# Side chains at a nanobody interface with a CZB domain

The target was a CZB domain-containing protein from Gammaproteobacteria.

Target sequence: MQHVIYNAATASFLNTTKLDHAVWKSSVYQLIEKPQHNHSVNSHTECRLGQWYFKGFGAENYQHLSNFKALDAPHKAVHEAGKAALNARQKGNLPEMVKQLHSMEDASMRVVHCIDNLMRDVYRA

Starting nanobody, numbered sequentially like the target: QVQLVESGGGLVQAGGSLRLSCAASGFTFSEYFLYWYRQAPGKEREWVAAIDLQTGSTEYADSVKGRFTISRDNAKNTVYLQMNSLKPEDTAVYYCYVPGYRGYWGQGTQVTVSA

Modelled complex:
């Protein structure tokens, strides 16, 4: 198996995780519009990107890359801010809910930038 | 299909005012959040203001509180950003953003505040 082949597959996987996070965020907004008492969204360690990052191929092969290291903080921030927005909604604290939603969106833009940069590093390596 | 078009940008002297518009189509206006973002040359895009289109609840970045007011006209599917007491640091391209499956951004409108 050539190095170039599995790096191209990794870049393709990373690109699809951007869609995973778009779907994840959409779930947050849907729950804000139509609250359910027992619903939760997953943490950054439980999603496909998180599993790849902490326990999977990424952890084994790309820990040395600065763009790999840089991904964790904004990725965690997306998930924590989304959860915090849902908690604030449930408590009727709408100003806090809006604050957490824009924090989620700001962090999400950083995740996309990190993923794009990492994809370029992985494809070249 | 969601479409967002910003307008109302221009050149203004410091201390002046501008009113930006974001005209939206292709969604039920009252079911979404709408954000204003801005991006100055060489800087990352930053959040400016938010409105919950269902409730009318609003929030602002600290740098614009007391100077900017976000409002809506649901009948026209339009959100406004009234910008008063403008400063040179407010110079940026201003974007409206509606979250969804992929998120929807307008094309942006340039605001330039001269000293």
């Amino acid at each position: 198996m050539q190095h170039v082949i599995y790096n191209a597959a990794t870049a393709s996987f990373l690109n699809t995780t951007k869609l995973d996070h778009a779907v994840w965020k959409s779930s947050v907004y849907q729950l804000i519009e139509k609250p359910q008492h027992n619903h939760s969204v997953n943490s950054h360690t439980e999603c496909r990107l998180g599993q790849w990052y902490f326990k999977g191929f990424g952890a084994e092969n790309y820990q040395h890359l600065s763009n790999f290291k840089a991904l964790d903080a904004p990725h965690k921030a997306v998930h924590e801010a989304g959860k915090a927005a849902l908690n604030a909604r449930q408590k009727g604290n709408l100003p806090e809910m809006v604050k957490q939603l824009h924090s989620m969106e700001d962090a999400s833009m950083r995740v996309v930038h990190c993923i794009d940069n990492l994809m370029r590093d992985v494809y070249r390596a | 299909q969601v479409q967002l078009v910003e307008s109302g940008g221009g050149l203004v002297q410091a201390g002046g005012s501008l009113r930006l518009s974001c005209a939206a189509s292709g969604f039920t206006f009252s079911e979404y959040f709408l954000y204003w973002y801005r991006q100055a040359p060489g800087k990352e895009r930053e959040w400016v203001a938010a409105i919950d289109l269902q409730t009318g609840s609003t929030e602002y970045a600290d740098s614009v509180k007391g100077r900017f007011t976000i409002s809506r006209d649901n009948a026209k599917n339009t959100v406004y950003l009234q910008m008063n007491s403008l400063k040179p640091e407010d110079t940026a391209v201003y974007y409206c953003y509606v979250p969804g499956y992929r998120g929807y951004w307008g094309q942006g409108t340039q605001v330039t505040v001269s000293a």

All structures here were computed, and every change in binding reflects a prediction of the interface rather than a measurement.

## The CDR3 and CDR1 loops

The first mutant carried Tyr101Ser in the binder's CDR3, where the tyrosine had rested against target Val23. With this swap in place, the binder was predicted to bind about as well as before, and the starting design remained the running best. The serine only grazed target Ala22. Since a large ring could be removed at no evident cost, its contact probably contributed little.

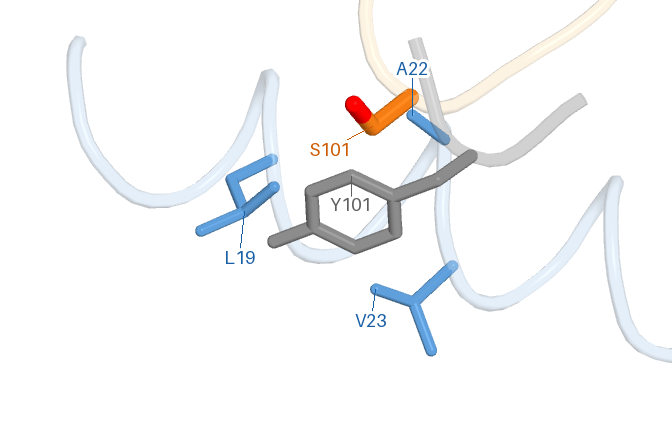
Binder swap Tyr101Ser beside target Leu19, Ala22 and Val23, with the old side chain gray, the new one orange and target residues blue. Throughout, dashed lines are the polar contacts of just the one model drawn; the description keeps to bonds found in a majority of the models.

Phe33Leu changed a CDR1 residue that lay against target Tyr29, Ile32, Met97 and Leu101, a largely hydrophobic patch. The swap was expected to lower affinity and was dropped. The mutant had no reliable modelled pose, so its contacts could not be read. Leucine is hydrophobic too, which suggested that the size and flat shape of the phenyl ring also mattered.

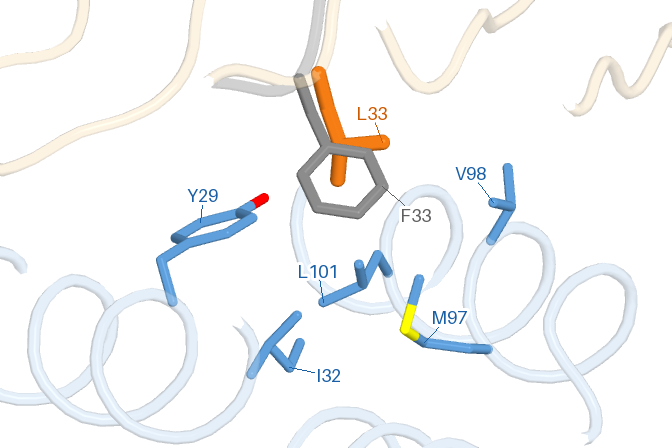
Binder swap Phe33Leu with target Tyr29, Ile32, Met97, Val98 and Leu101.

Back in CDR3, Pro99Trp replaced a proline that touched target Tyr29. Under this swap, the interface was predicted to become much weaker, and the proline stayed. No convincing arrangement of the complex emerged. Proline is compact and restricts the backbone, so tryptophan may have both crowded the target and altered the loop's shape.

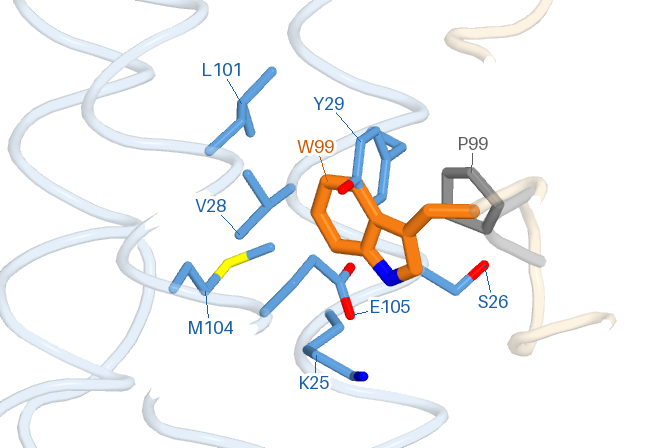
Binder swap Pro99Trp laid onto the earlier design's pose, near target Lys25, Ser26, Tyr29 and Glu105.

The next swap was Glu31Ser in CDR1, where the binder's glutamate only brushed target Glu33. The predicted effect was a tighter hold, and this mutant became the running best. Serine made the same glancing contact, so the contacts alone did not explain the gain. One possibility was that removing a negative charge relieved repulsion from the target's glutamate.

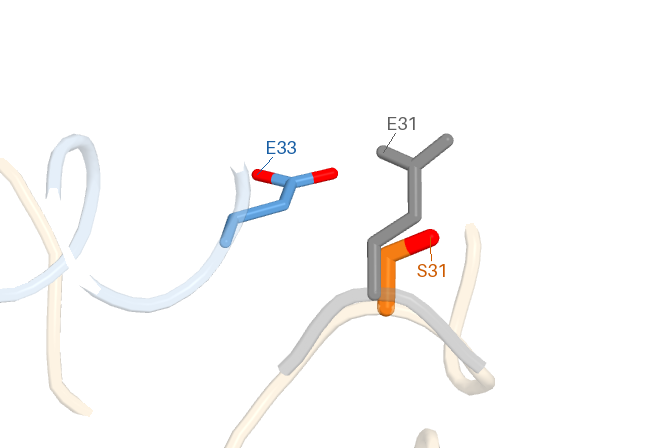
Binder swap Glu31Ser beside target Glu33.

Pro99Trp was then tried on the binder carrying Ser31, in which the proline still touched target Tyr29. With tryptophan in place, the binder was predicted to bind far worse than the running best, and the swap was discarded. Again the pose was uncertain. The change in CDR1 had apparently done nothing to help CDR3 accommodate a bulky residue here.

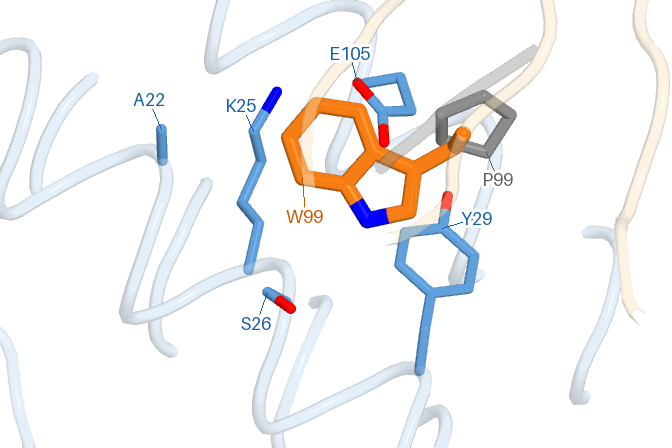
Binder swap Pro99Trp overlaid on the earlier design's pose, with target Ala22, Lys25, Ser26, Tyr29 and Glu105.

Tyr101Phe removed the hydroxyl from a CDR3 ring that, in the running best, contacted target Leu19 and Val23. It was expected to leave affinity roughly intact and was not carried forward. Phenylalanine kept the contact with Val23 but not with Leu19. Together with the serine mutant, this suggested that neither the hydroxyl nor the ring was essential.

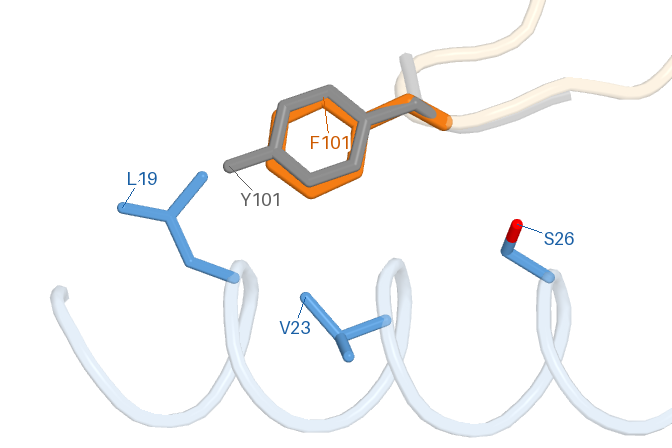
Binder swap Tyr101Phe with target Leu19, Val23 and Ser26.

## CDR2 and the neighbouring CDR1 side chains

Ala50Gln lengthened a CDR2 side chain that had made only slight contact with target Val98. Under this swap, the modelled interface became much weaker, so alanine was retained. The mutant could not be placed on the target with confidence. A light contact need not mean spare room, and glutamine may have pushed a long, polar side chain into a narrow space beside the valine.

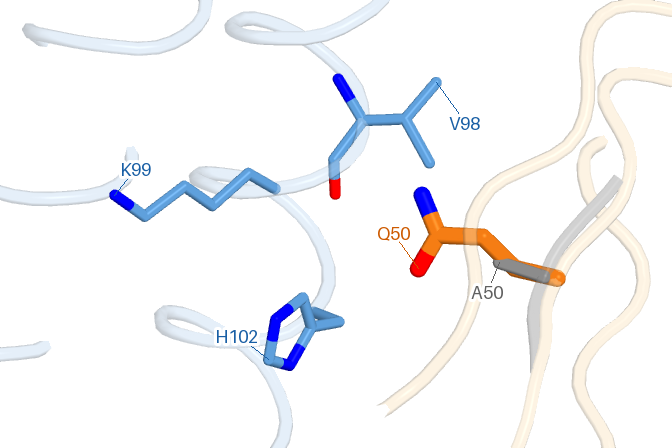
Binder swap Ala50Gln laid onto the earlier design's pose, near target Val98, Lys99 and His102.

Further along CDR2, Asp52Trp replaced an aspartate that scarcely reached target Met97. The computed hold on the target tightened, and the mutant, now carrying Ser31 and Trp52, became the running best. The tryptophan nestled against target Ile32, Arg89, Leu94 and Met97. Its broad indole ring probably covered hydrophobic surface that the short, charged aspartate had left unused. Arginine can also be a good neighbour for such a ring, through its aliphatic stem or its positive charge.

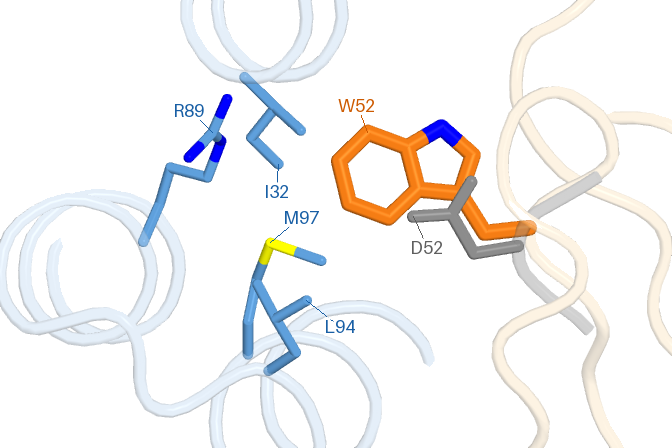
Binder swap Asp52Trp with target Ile32, Arg89, Leu94 and Met97.

Tyr35His altered a CDR1 tyrosine that hydrogen-bonded to target Tyr29 and lay against target His102 and Glu105. With histidine in place, the binder was predicted to bind far worse, and the swap was rejected. There was no dependable pose to inspect. Histidine can form hydrogen bonds, but it is shorter than tyrosine and perhaps could not both reach Tyr29 and fill the same space.

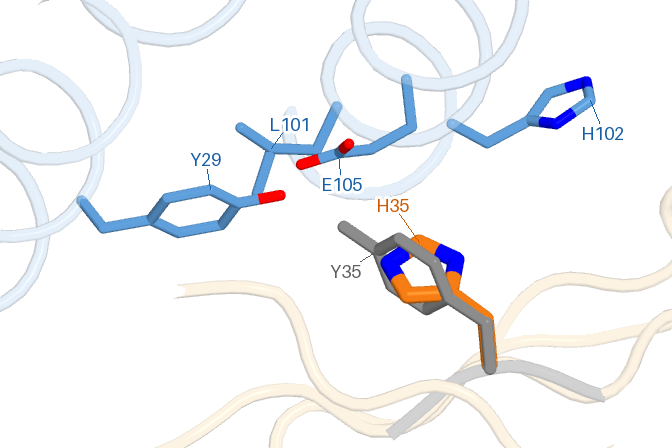
Binder swap Tyr35His with target Tyr29, Leu101, His102 and Glu105.

Phe33Tyr added a hydroxyl to the CDR1 ring, which at this stage sat against target Tyr29, Met97 and Leu101. The swap was expected to lower affinity sharply and was not kept. Tyrosine touched the same residues, while the binder's Trp52 lost its contact with target Arg89. These modest changes did not fully account for so large a drop. The hydroxyl may have been costly to bury in a hydrophobic patch, or may have nudged the neighbouring side chains.

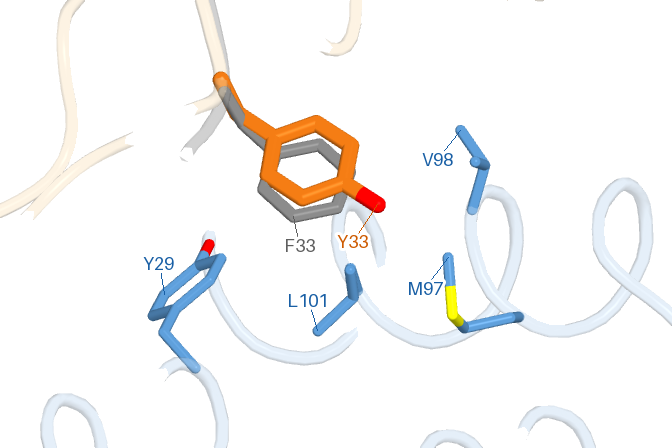
Binder swap Phe33Tyr with target Tyr29, Met97, Val98 and Leu101.

## Around target Glu105, Val98 and Tyr29

Tyr97Leu replaced a tyrosine at the base of CDR3 that lay against target Glu105 and hydrogen-bonded to it. Under this swap, the predicted interface became neither appreciably stronger nor weaker, and the running best stood. Leucine made no consistent contact with the target, while the binder's Trp52 gained a hydrogen bond to target Glu33. Either the tyrosine's bond was worth little or the new one compensated, and this mutant could not separate the two explanations.

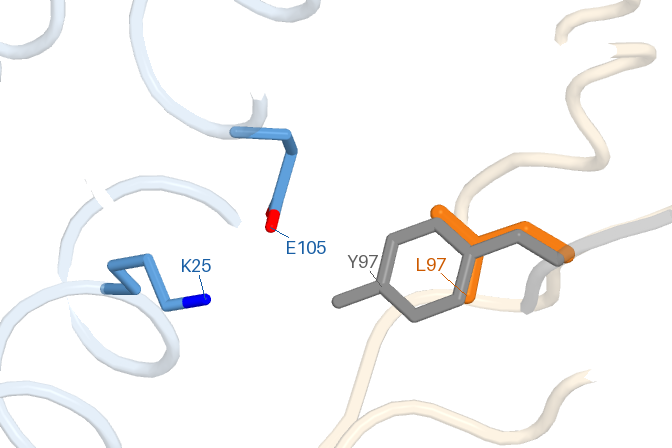
Binder swap Tyr97Leu with target Lys25 and Glu105.

Ala50Arg put a long, positively charged side chain in CDR2, where alanine had just grazed target Val98. The predicted hold was far looser, and alanine stayed. As with glutamine, no trustworthy pose was found. Both replacements were larger and more polar than alanine, so crowding was a plausible shared cause, although the cost of burying a polar group could also have contributed.

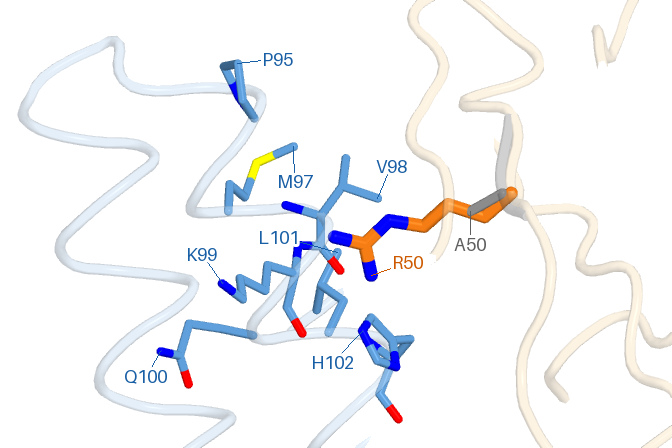
Binder swap Ala50Arg laid onto the earlier design's pose, near target Pro95, Val98, Lys99 and His102.

Tyr35Leu took away the CDR1 hydroxyl that bonded to target Tyr29, along with the ring that met target His102 and Glu105. With leucine in place, the binder was predicted to bind much more poorly, and the mutant was set aside. Its placement on the target was uncertain. Neither a smaller polar ring nor an aliphatic side chain had substituted for tyrosine, suggesting that the site needed its combination of reach, ring and hydroxyl.

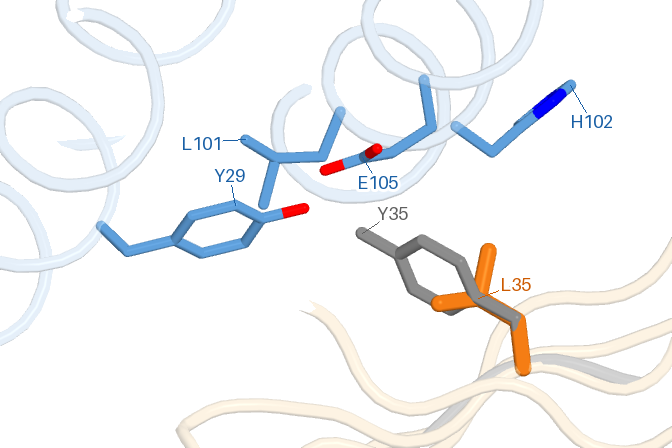
Binder swap Tyr35Leu overlaid on the earlier design's pose, with target Tyr29, Leu101, His102 and Glu105.

Phe33His placed a smaller, more polar ring in CDR1, where phenylalanine contacted target Tyr29, Met97 and Leu101. It was expected to lower affinity greatly and was dropped. Histidine still touched Tyr29 but lost Met97 and Leu101. Taken with leucine and tyrosine, it suggested that neither hydrophobicity nor aromaticity was enough alone, and that the patch suited a ring both nonpolar and of phenylalanine's size.

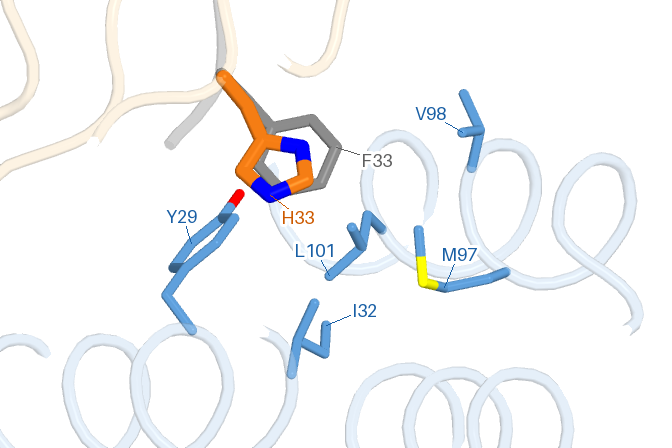
Binder swap Phe33His with target Tyr29, Ile32, Met97, Val98 and Leu101.

## The CDR2 turn and the strand beyond it

Gln54His changed a CDR2 residue that made only passing contact with target Glu33. Under this swap, the interface was computed to stay about as strong, so the running best was unchanged. Histidine formed a hydrogen bond to Glu33, and the binder's Trp52 also came to lie against that glutamate and bond to it. Such bonds may have yielded little net gain because they replaced bonds that the same groups could make with water.

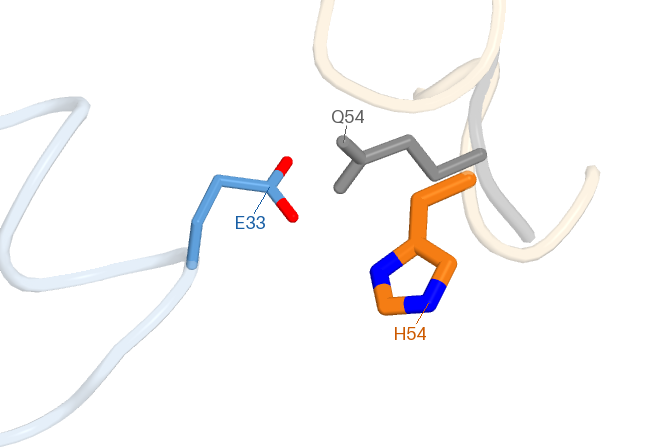
Binder swap Gln54His beside target Glu33.

Ser57Trp enlarged a CDR2 side chain that had only skimmed target Leu94. The predicted effect was a tighter hold, and this mutant became the running best, retaining Ser31 and Trp52. The new ring lay across target Leu94 and Pro95. Nearby, the binder's Trp52 gained a hydrogen bond to target Glu33, and its Gln54 settled against the same residue. Covering the leucine and proline was the likelier source of the gain, since the Trp52 bond had already appeared in mutants with no predicted benefit.

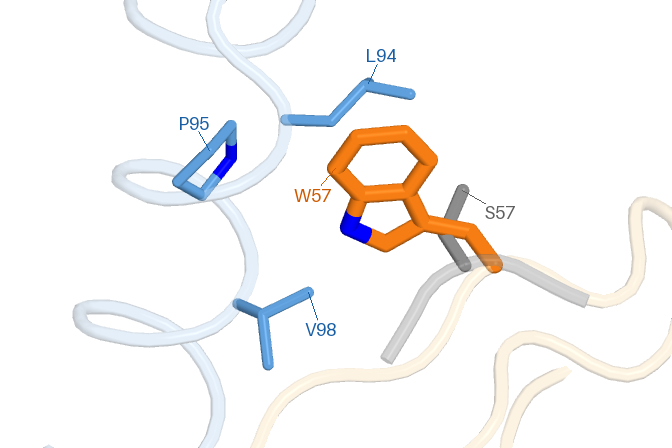
Binder swap Ser57Trp with target Leu94, Pro95 and Val98.

Glu59Ile replaced a CDR2 glutamate that rested against target Pro95 and Val98. With isoleucine in place, the binder was predicted to bind worse, and the glutamate was kept. The binder adopted a different pose, in which isoleucine only brushed target Met97 and Val98. Glutamate's flexible stem may have fitted this surface better than a branched side chain, though the change of pose made a purely local explanation uncertain.

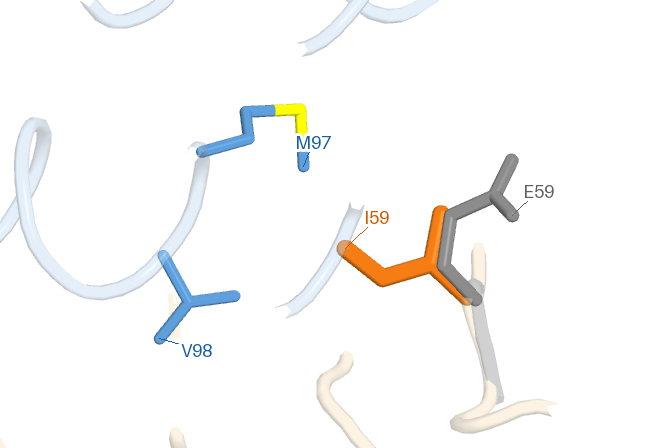
Binder swap Glu59Ile with target Met97 and Val98, showing the old binder laid onto the new pose.

## The interface as a whole

The best design overall combined Glu31Ser, Asp52Trp and Ser57Trp. It was predicted to bind far better than the starting nanobody, and its interface was modelled with confidence.

Final sequence: QVQLVESGGGLVQAGGSLRLSCAASGFTFSSYFLYWYRQAPGKEREWVAAIWLQTGWTEYADSVKGRFTISRDNAKNTVYLQMNSLKPEDTAVYYCYVPGYRGYWGQGTQVTVSA

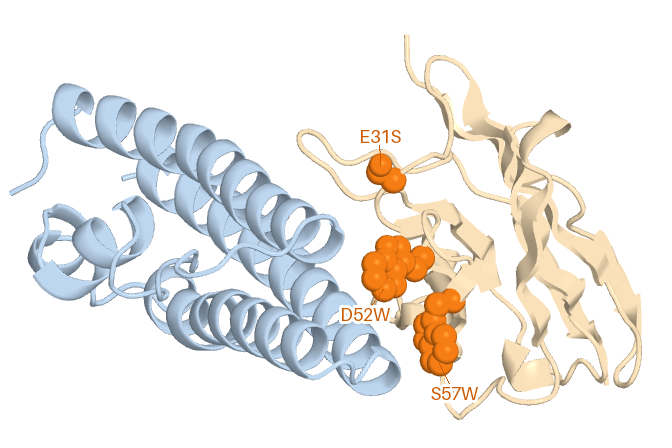
The whole final complex, with the target pale blue, the binder pale orange and the side chains that differ from the start as orange spheres.

On this helical target surface, the predictions favored a closely fitted core: binder Phe33 on the patch of target Tyr29, Ile32, Met97 and Leu101, binder Tyr35 hydrogen-bonded to target Tyr29, and the compact binder Pro99 against that same residue. Beside the core, they favored large aromatic side chains at binder positions 52 and 57, covering the surface around target Leu94, and a small, neutral serine over glutamate at binder position 31.

Binder positions 54, 97 and 101 tolerated the swaps tried. The framework also contributed modelled contacts, although none was tested: binder Tyr37 bonded to target Asp106, binder Glu44 formed a salt bridge with target Arg110, binder Trp47 met target His102, and binder Tyr37 and Trp105 lay against target Met109.

The predictions disfavored long, polar replacements for binder Ala50, tryptophan in place of Pro99, isoleucine in place of Glu59, and even conservative swaps at Phe33 or Tyr35. What they favored was leaving that fitted core intact and extending aromatic coverage from CDR2 over the neighbouring hydrophobic surface.